Designing a minibinder against large ribosomal subunit protein eL30

The target is large ribosomal subunit protein eL30 from Sulfolobus acidocaldarius.

Target sequence: MSQSFEGELKTLLRSGKVILGTRKTLKLLKTGKVKGVVVSSTLRQDLKDDIMTFSKFSDIPIYLYKGSGYELGTLCGKPFMVSVIGIVDEGESKILEFIKEVKQ

Starting binder sequence: QLEPAGVSLEDGNTVVLRYKNGTVLRYEASDREEVREWYEEALEQIDDQNPEAREILRATAELLREAIALLEQ

Structure prediction before any mutation:
Amino acid sequence: MSQSFEGELKTLLRSGKVILGTRKTLKLLKTGKVKGVVVSSTLRQDLKDDIMTFSKFSDIPIYLYKGSGYELGTLCGKPFMVSVIGIVDEGESKILEFIKEVKQ
Amino acid sequence: QLEPAGVSLEDGNTVVLRYKNGTVLRYEASDREEVREWYEEALEQIDDQNPEAREILRATAELLREAIALLEQ
Repeated sequence: MSQSFEGELKTLLRSGKVILGTRKTLKLLKTGKVKGVVVSSTLRQDLKDDIMTFSKFSDIPIYLYKGSGYELGTLCGKPFMVSVIGIVDEGESKILEFIKEVKQ
Repeated sequence: QLEPAGVSLEDGNTVVLRYKNGTVLRYEASDREEVREWYEEALEQIDDQNPEAREILRATAELLREAIALLEQ
């Protein structure tokens, strides 16, 4: 593995476009505008199941971040927990390639 | 889990969150409106969390409200 999630996430946030939150991400998944999804460990299980189900139906790669939503929020520069990131534009990052190489 | 203990401001719109274990984290906002957006975004995430994480996030949101008040001084 020649790249890290944290490094690719930082590049994504700098050069791309993301949405934060379960409801916003599910809404955009239905319109085909989401290219990948990141889920943290503090997400409610029922919401995680919904996202995984919809992502599989839509053939969208999903990454199960092992850290908490707190850690993910800090990586996003947010002073609050982040449980779901929807990737709209990967920008200069290789995060979608990273997610596709890592199995769930 | 990191439990929030307090909030303060540094140069410009930098929000400093302090935690009970001594950790200090800094978040640079582009303007005071971004701090208000952080508060509103935090509120939106509360229901997504497991029960224990919800209480921590509620406490974080309250500190962001305090940060907004400090910015208006």

Every structure and binding outcome described here is a computed prediction, and none has been measured.

1. Our first candidate makes W38Y+E41Y+Q49D+A53Y in the starting design, which is our initial baseline. Binder Trp38 and Glu41 contact the target's Lys78 to Phe80 loop, Gln49 hydrogen-bonds to target Thr42 and Ser83, and Ala53 rests against target Thr42 and Met81. The candidate is predicted to bind far more weakly. It has no reliable placement on the target, so we cannot read new contacts or blame any one replacement.

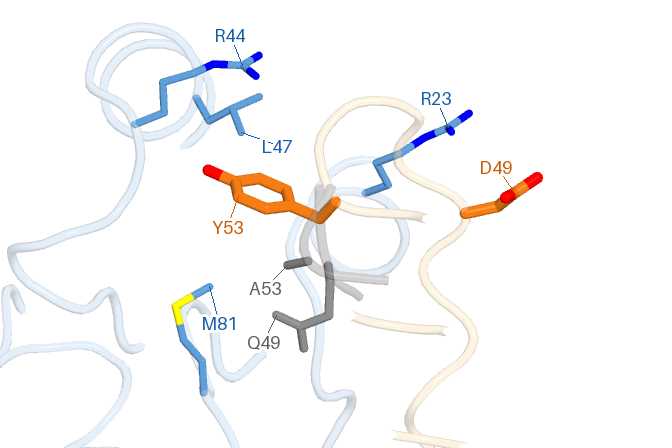
Q49D+A53Y near target Arg23, Arg44, Leu47 and Met81, with the old binder overlaid on the new pose, old side chains gray, new ones orange and target residues blue. Throughout, dashed lines are the polar contacts of just the one model drawn; the discussion ignores those that don't recur across predictions.

2. Next comes L9I+Y19F+Y27V+E44D. Binder Leu9 has no steady partner, Tyr19 hydrogen-bonds to target Tyr70, Tyr27 covers target Gly77, Lys78 and Pro79, and Glu44 forms a salt bridge with target Lys24. This one is predicted to bind more weakly, though with some doubt, and the baseline stays. The hydrogen bond and salt bridge disappear, and Val27 reaches only Pro79. Any of these losses could contribute.

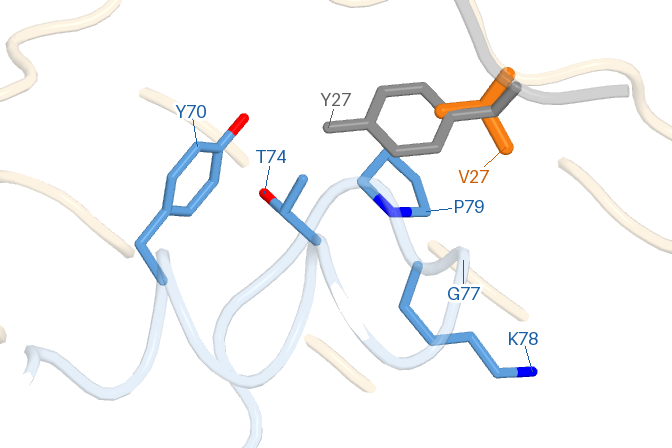
Y27V beside target Tyr70, Thr74, Gly77, Lys78 and Pro79.

3. Now consider Y19F+Y27I+N50P+A53G. The binder's strand tyrosines meet target Tyr70 and Gly77 to Pro79, Asn50 shares a backbone hydrogen bond with target Thr42, and Ala53 touches target Thr42 and Met81. The prediction is weaker binding. Phe19 shifts to target Pro79, Ile27 loses steady contact, and Pro50 and Gly53 only graze the surface. Proline restricts the backbone and has no amide hydrogen, which may disturb the pairing with Thr42, but its effect is not isolated.

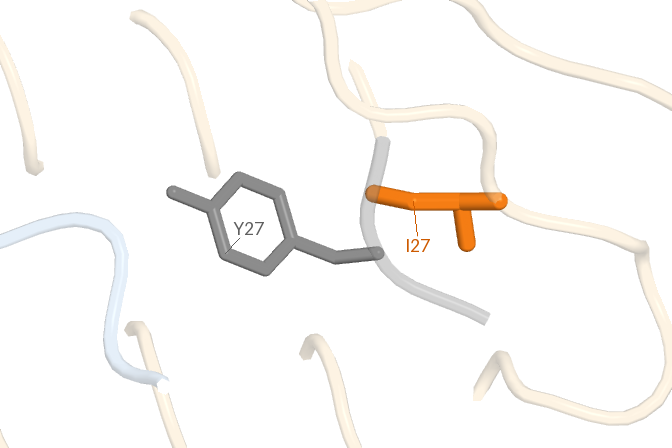
Y27I, with the old binder overlaid on the new pose and no target residue near enough to draw.

4. This candidate carries Y27L+D48E+N50P+L63M. Binder Tyr27 lies along target Gly77 to Pro79, Asp48 hydrogen-bonds to target Thr22 and Arg44, Asn50 pairs with target Thr42, and Leu63 makes no lasting contact. It is predicted to bind much more weakly, and no dependable complex emerges. The proline is again a suspect, although the other replacements may share responsibility.

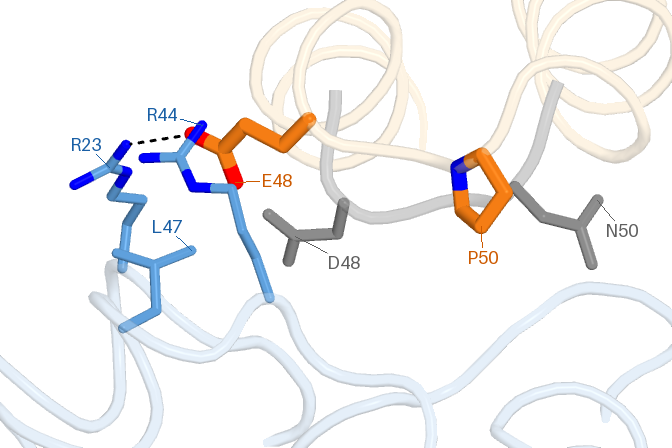
D48E+N50P near target Arg23, Arg44 and Leu47, with the old binder superimposed on the new pose.

5. What does D48E do alone? At the end of the binder's first helix, Asp48 hydrogen-bonds to target Thr22, pairs backbones with target Arg44 and touches target Leu47. The candidate is predicted to bind more weakly. Yet the longer Glu48 keeps those partners and adds target Gly21 and the backbone of Arg23. Elsewhere, binder Leu17 and Ala42 lose target Pro79 and Phe80, so the extra reach may come at the expense of nonpolar packing.

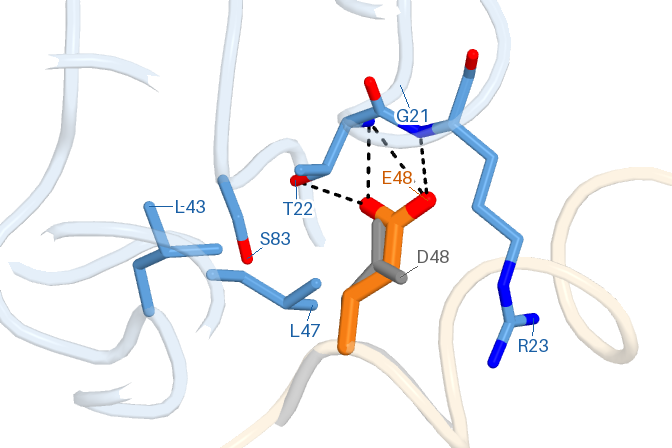
D48E among target Gly21, Thr22, Arg23, Leu43, Leu47 and Ser83.

6. A53G removes the methyl group that the binder's second helix sets against target Thr42 and Met81. Predicted binding is weaker. Gly53 hardly reaches Met81, and hydrogen bonds from binder Asp48 to target Thr22 and from binder Gln49 to target Thr42 are lost. The methyl probably fills a small space, and glycine may also make the helix less stable.

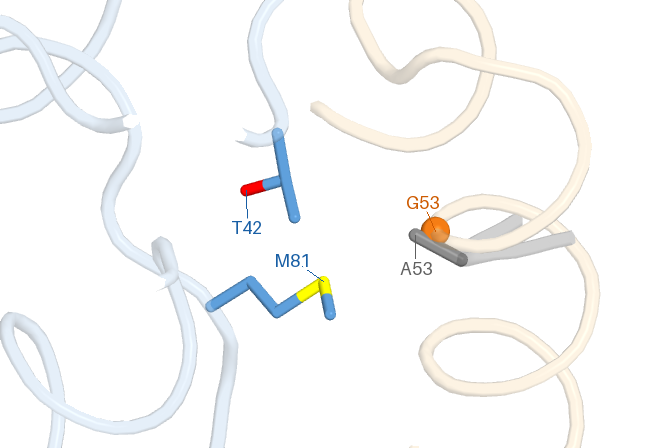
A53G facing target Thr42 and Met81.

7. With Y19T we shorten a residue on the binder's second strand that both leans on and hydrogen-bonds to target Tyr70. The candidate is predicted to bind about as tightly as the baseline, which we keep. Thr19 has no steady target contact, while other interactions rearrange, including a new salt bridge from binder Glu34 to target Lys78. The tyrosine's contribution appears either modest or readily compensated.

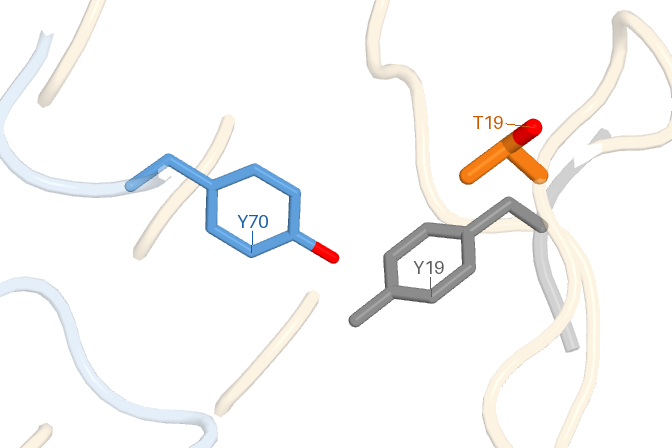
Y19T next to target Tyr70.

8. A42L enlarges a residue in the binder's first helix that sits against target Phe80. The result is predicted to bind far more weakly, with no trustworthy bound arrangement. Leucine is chemically a reasonable partner for an aromatic ring, so the likely trouble is size. It may occupy room that Phe80 or the binder's own core needs.

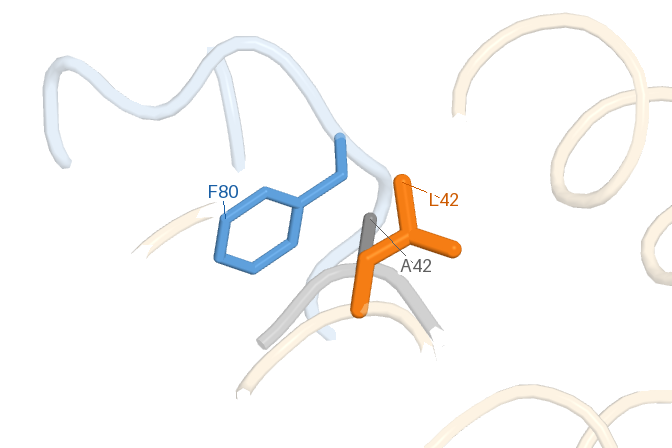
A42L next to target Phe80.

9. We turn to Y27F+Q45F+D48E+N50T. Binder Tyr27 covers target Gly77 to Pro79, Gln45 touches target Phe80, Asp48 bonds to target Thr22 and Arg44, and Asn50 to target Thr42. This candidate is predicted to bind far more tightly and becomes the baseline. Phe45 now spans target Leu20, Gly21 and Phe80, while Phe27 keeps the tyrosine's contacts. Glu48 and Thr50 preserve the hydrogen bonds and nestle against target Leu43 and Thr42, respectively. Burying more nonpolar surface at position 45 is a plausible explanation, but this comparison cannot divide the credit.

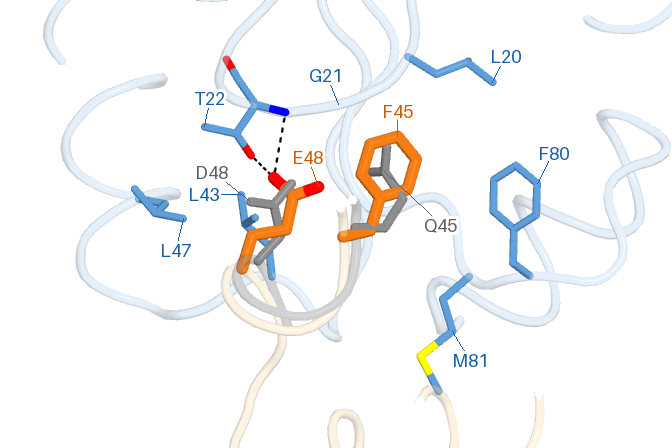
Q45F+D48E with target Leu20, Gly21, Thr22, Leu43 and Phe80.

10. On that baseline we try L2T+F27V+E48F+T50E. Binder Leu2 touches target Tyr70, Phe27 covers target Gly77 to Pro79, and Glu48 and Thr50 supply hydrogen bonds to target Thr22, Arg44 and Thr42. Binding is predicted to be much weaker, and the placement is too uncertain to interpret. A phenylalanine side chain cannot reproduce glutamate's hydrogen bonds, which is one possible cause among several.

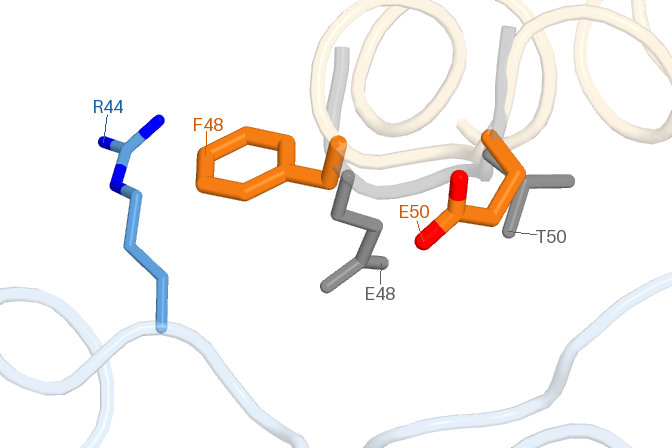
E48F+T50E near target Arg44, with the old binder overlaid on the new pose.

11. E41A trims a glutamate in the binder's first helix that, in this baseline, lies against target Phe80. The candidate is predicted to bind slightly more tightly, and we carry it forward. Ala41 still touches Phe80, and binder Glu34 gains a salt bridge to target Lys78. A small nonpolar group may suit the ring's surroundings a little better than a charged one.

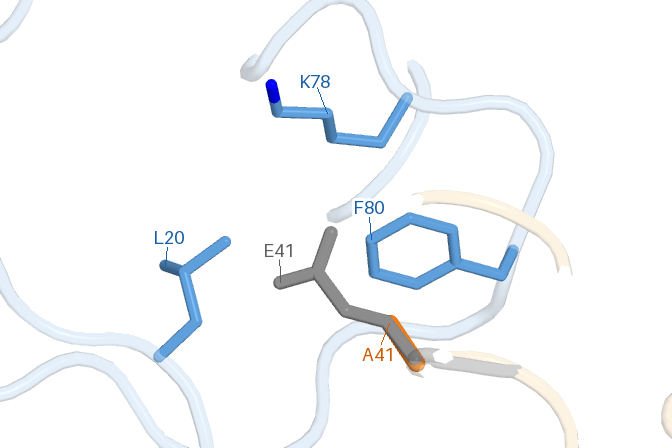
E41A with target Leu20, Lys78 and Phe80.

12. Take E28V+A29P+W38R+A53I. Binder Glu28 and Ala29 have no regular target partners, whereas Trp38 lies against target Pro79 and Phe80, and Ala53 against target Thr42 and Met81. Far weaker binding is predicted, without a credible docked structure. Arginine may be a poor neighbor for the nonpolar loop, isoleucine may crowd its site, or proline may strain the fold.

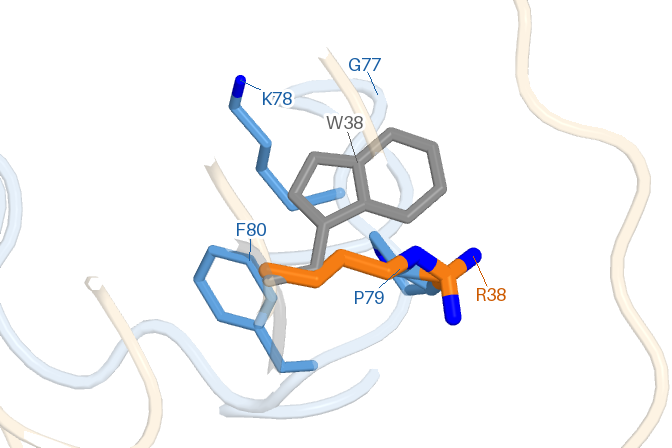
W38R beside target Gly77, Lys78, Pro79 and Phe80.

13. F45Q restores the original glutamine where the binder's ring meets target Leu20, Gly21 and Phe80. This candidate is predicted to bind far more weakly. Gln45 only brushes target Gly21, Met81 and Ser83, and binder Leu2 and Leu17 lose their target contacts. Because this replacement stands alone, it supports the idea that nonpolar coverage from position 45 anchors the baseline.

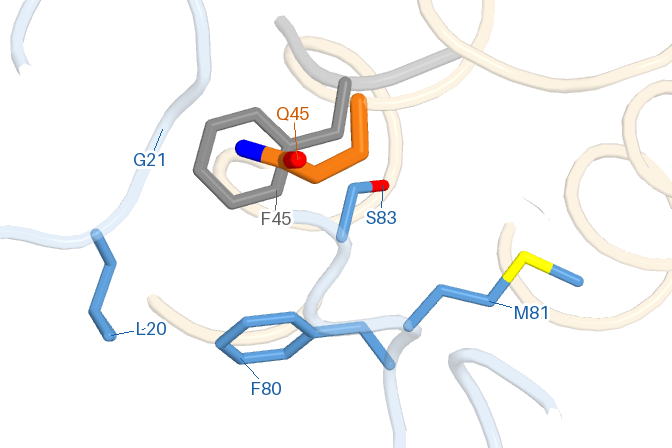
F45Q among target Leu20, Gly21, Phe80, Met81 and Ser83.

14. Here we combine F45H+T50S+A53G+L57Q. Binder Phe45 spans target Leu20, Gly21 and Phe80, Thr50 and Ala53 meet target Thr42, and Leu57 rests on target Phe80 and Met81. Predicted binding is essentially unchanged, so the baseline stays. His45 retains only Phe80, Ser50 keeps Thr42, and Gly53 scarcely contacts Met81, but Gln57 adds a hydrogen bond to the Met81 backbone. Gains and losses may be cancelling.

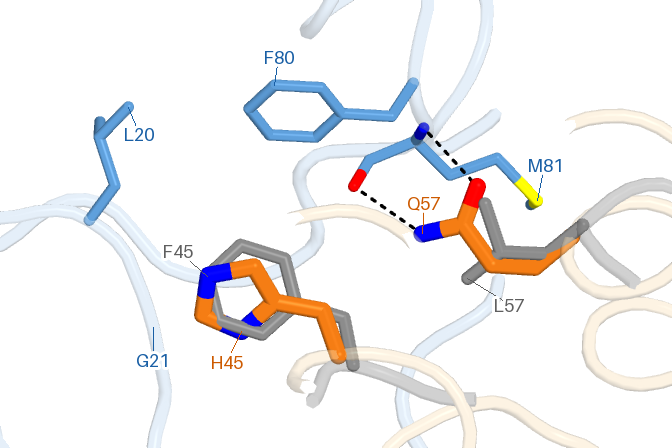
F45H+L57Q with target Leu20, Gly21, Phe80 and Met81.

15. A53Y puts a large ring where the binder's methyl group meets target Thr42 and Met81. It is predicted to bind more weakly. Tyr53 touches the same partners, but binder Tyr19 lets go of target Tyr70, and binder Leu17 of target Pro79. The bulk may nudge the binder out of position. Taken with glycine's result alone, this suggests a space about the size of alanine.

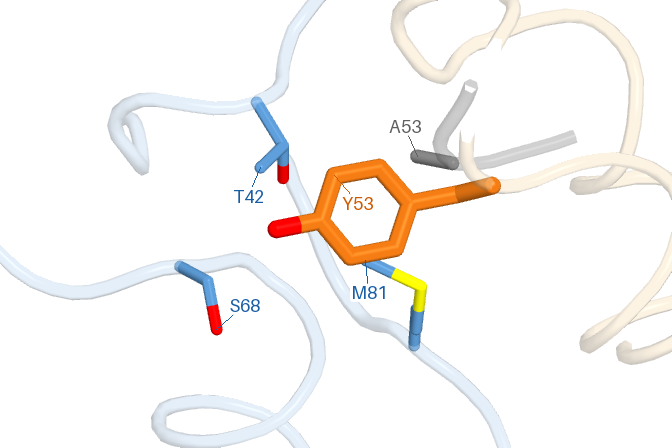
A53Y facing target Thr42, Ser68 and Met81.

16. Now we take L57Q by itself, in the binder's second helix, where leucine contacts target Phe80 and Met81. The candidate is predicted to bind more tightly and becomes the baseline. Gln57 keeps both partners and hydrogen-bonds to the Met81 backbone, while binder Ala42 and Thr60 settle against Phe80. Glutamine seems to offer enough carbon chain for packing, plus an amide that satisfies a backbone polar group. That benefit may have offset losses in candidate 14.

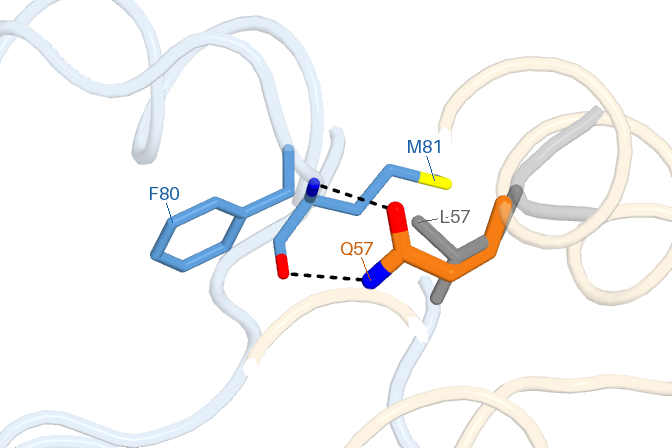
L57Q beside target Phe80 and Met81.

17. The next combination is T14R+F27V+A53S+Q57L. Binder Thr14 has no steady contact, Phe27 covers target Gly77 to Pro79, Ala53 meets target Thr42 and Met81, and Gln57 bonds to the Met81 backbone. This one is predicted to bind much more weakly. Arg14 finds no partner and Ser53 keeps alanine's, while Val27 reaches only Pro79 and Leu57 gives up the hydrogen bond. Reversing L57Q probably explains part of the drop, and reduced loop coverage may add to it.

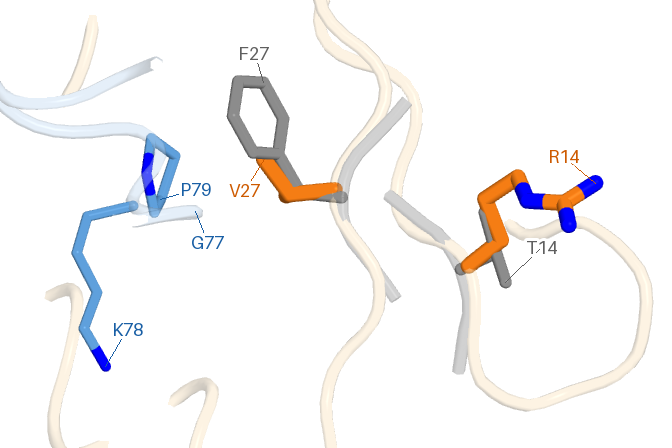
T14R+F27V with target Gly77, Lys78 and Pro79.

18. F45M exchanges the binder's ring over target Leu20, Gly21 and Phe80 for a flexible, sulfur-containing chain. The candidate is predicted to bind about equally well, and Phe45 stays in the baseline. Met45 reaches the same target residues. We can infer that nonpolar bulk and reach matter more here than aromaticity.

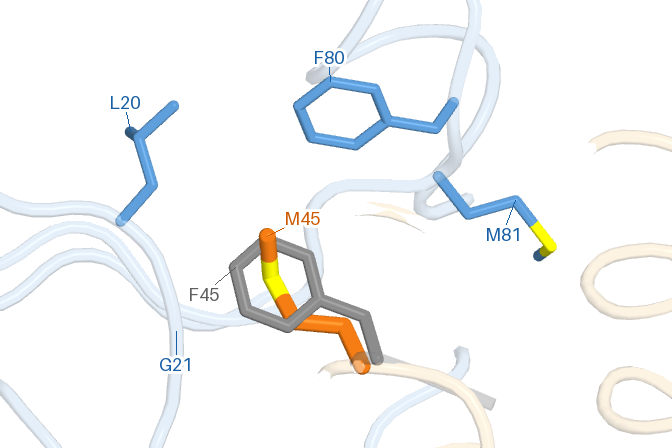
F45M among target Leu20, Gly21, Phe80 and Met81.

19. F27L changes the residue on the binder's third strand that lies across target Gly77, Lys78 and Pro79. It is predicted to bind slightly more weakly, so we keep phenylalanine. Leu27 holds the same partners, but binder Leu2 loses target Tyr70, Leu17 loses target Pro79, and Glu34 loses its salt bridge to Lys78. A flat ring may seat this loop a little better than a branched chain does.

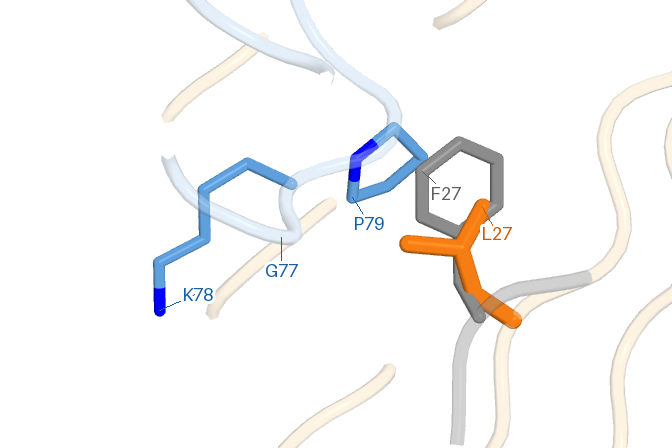
F27L beside target Gly77, Lys78 and Pro79.

The best design overall is candidate 16, which carries Y27F+E41A+Q45F+D48E+N50T+L57Q. It has a confidently modelled interface and is predicted to bind far more tightly than the starting design.

Final binder sequence: QLEPAGVSLEDGNTVVLRYKNGTVLRFEASDREEVREWYEAALEFIDEQTPEAREIQRATAELLREAIALLEQ

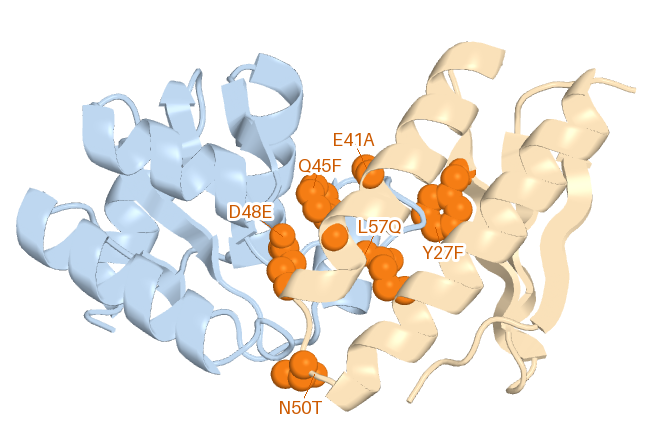
The whole final complex, with the target pale blue, the binder pale orange and side chains that differ from the start as orange spheres.

So what does this target want? The predictions favor a largely nonpolar cradle around its Gly77 to Met81 loop. The clearest preference is at binder position 45, for a large hydrophobic side chain, phenylalanine or methionine, that joins target Phe80 to Leu20 and Gly21. At binder position 57 they favor glutamine, which packs while bonding to the backbone of target Met81. Phenylalanine has a slight edge over leucine at binder position 27, as alanine does over glutamate at 41. Binder Trp38 completes the cradle, although it is only ever replaced alongside other residues.

Beside that cradle, the favored designs keep hydrogen bonds from binder positions 47 to 50 to target Thr22, Thr42, Arg44 and Ser83. Binder Glu48 and Thr50 serve there, but neither has a demonstrated benefit of its own, and D48E alone weakens the starting design's predicted binding. Binder Tyr19 looks dispensable, at least in that starting design.

The predictions favor keeping alanine at binder positions 42 and 53. They argue against leucine at 42, glycine or tyrosine at 53, and glutamine at 45. More tentatively, since the evidence comes only from combinations, they also discourage valine or isoleucine at 27, proline at 50 and giving up the tryptophan at 38.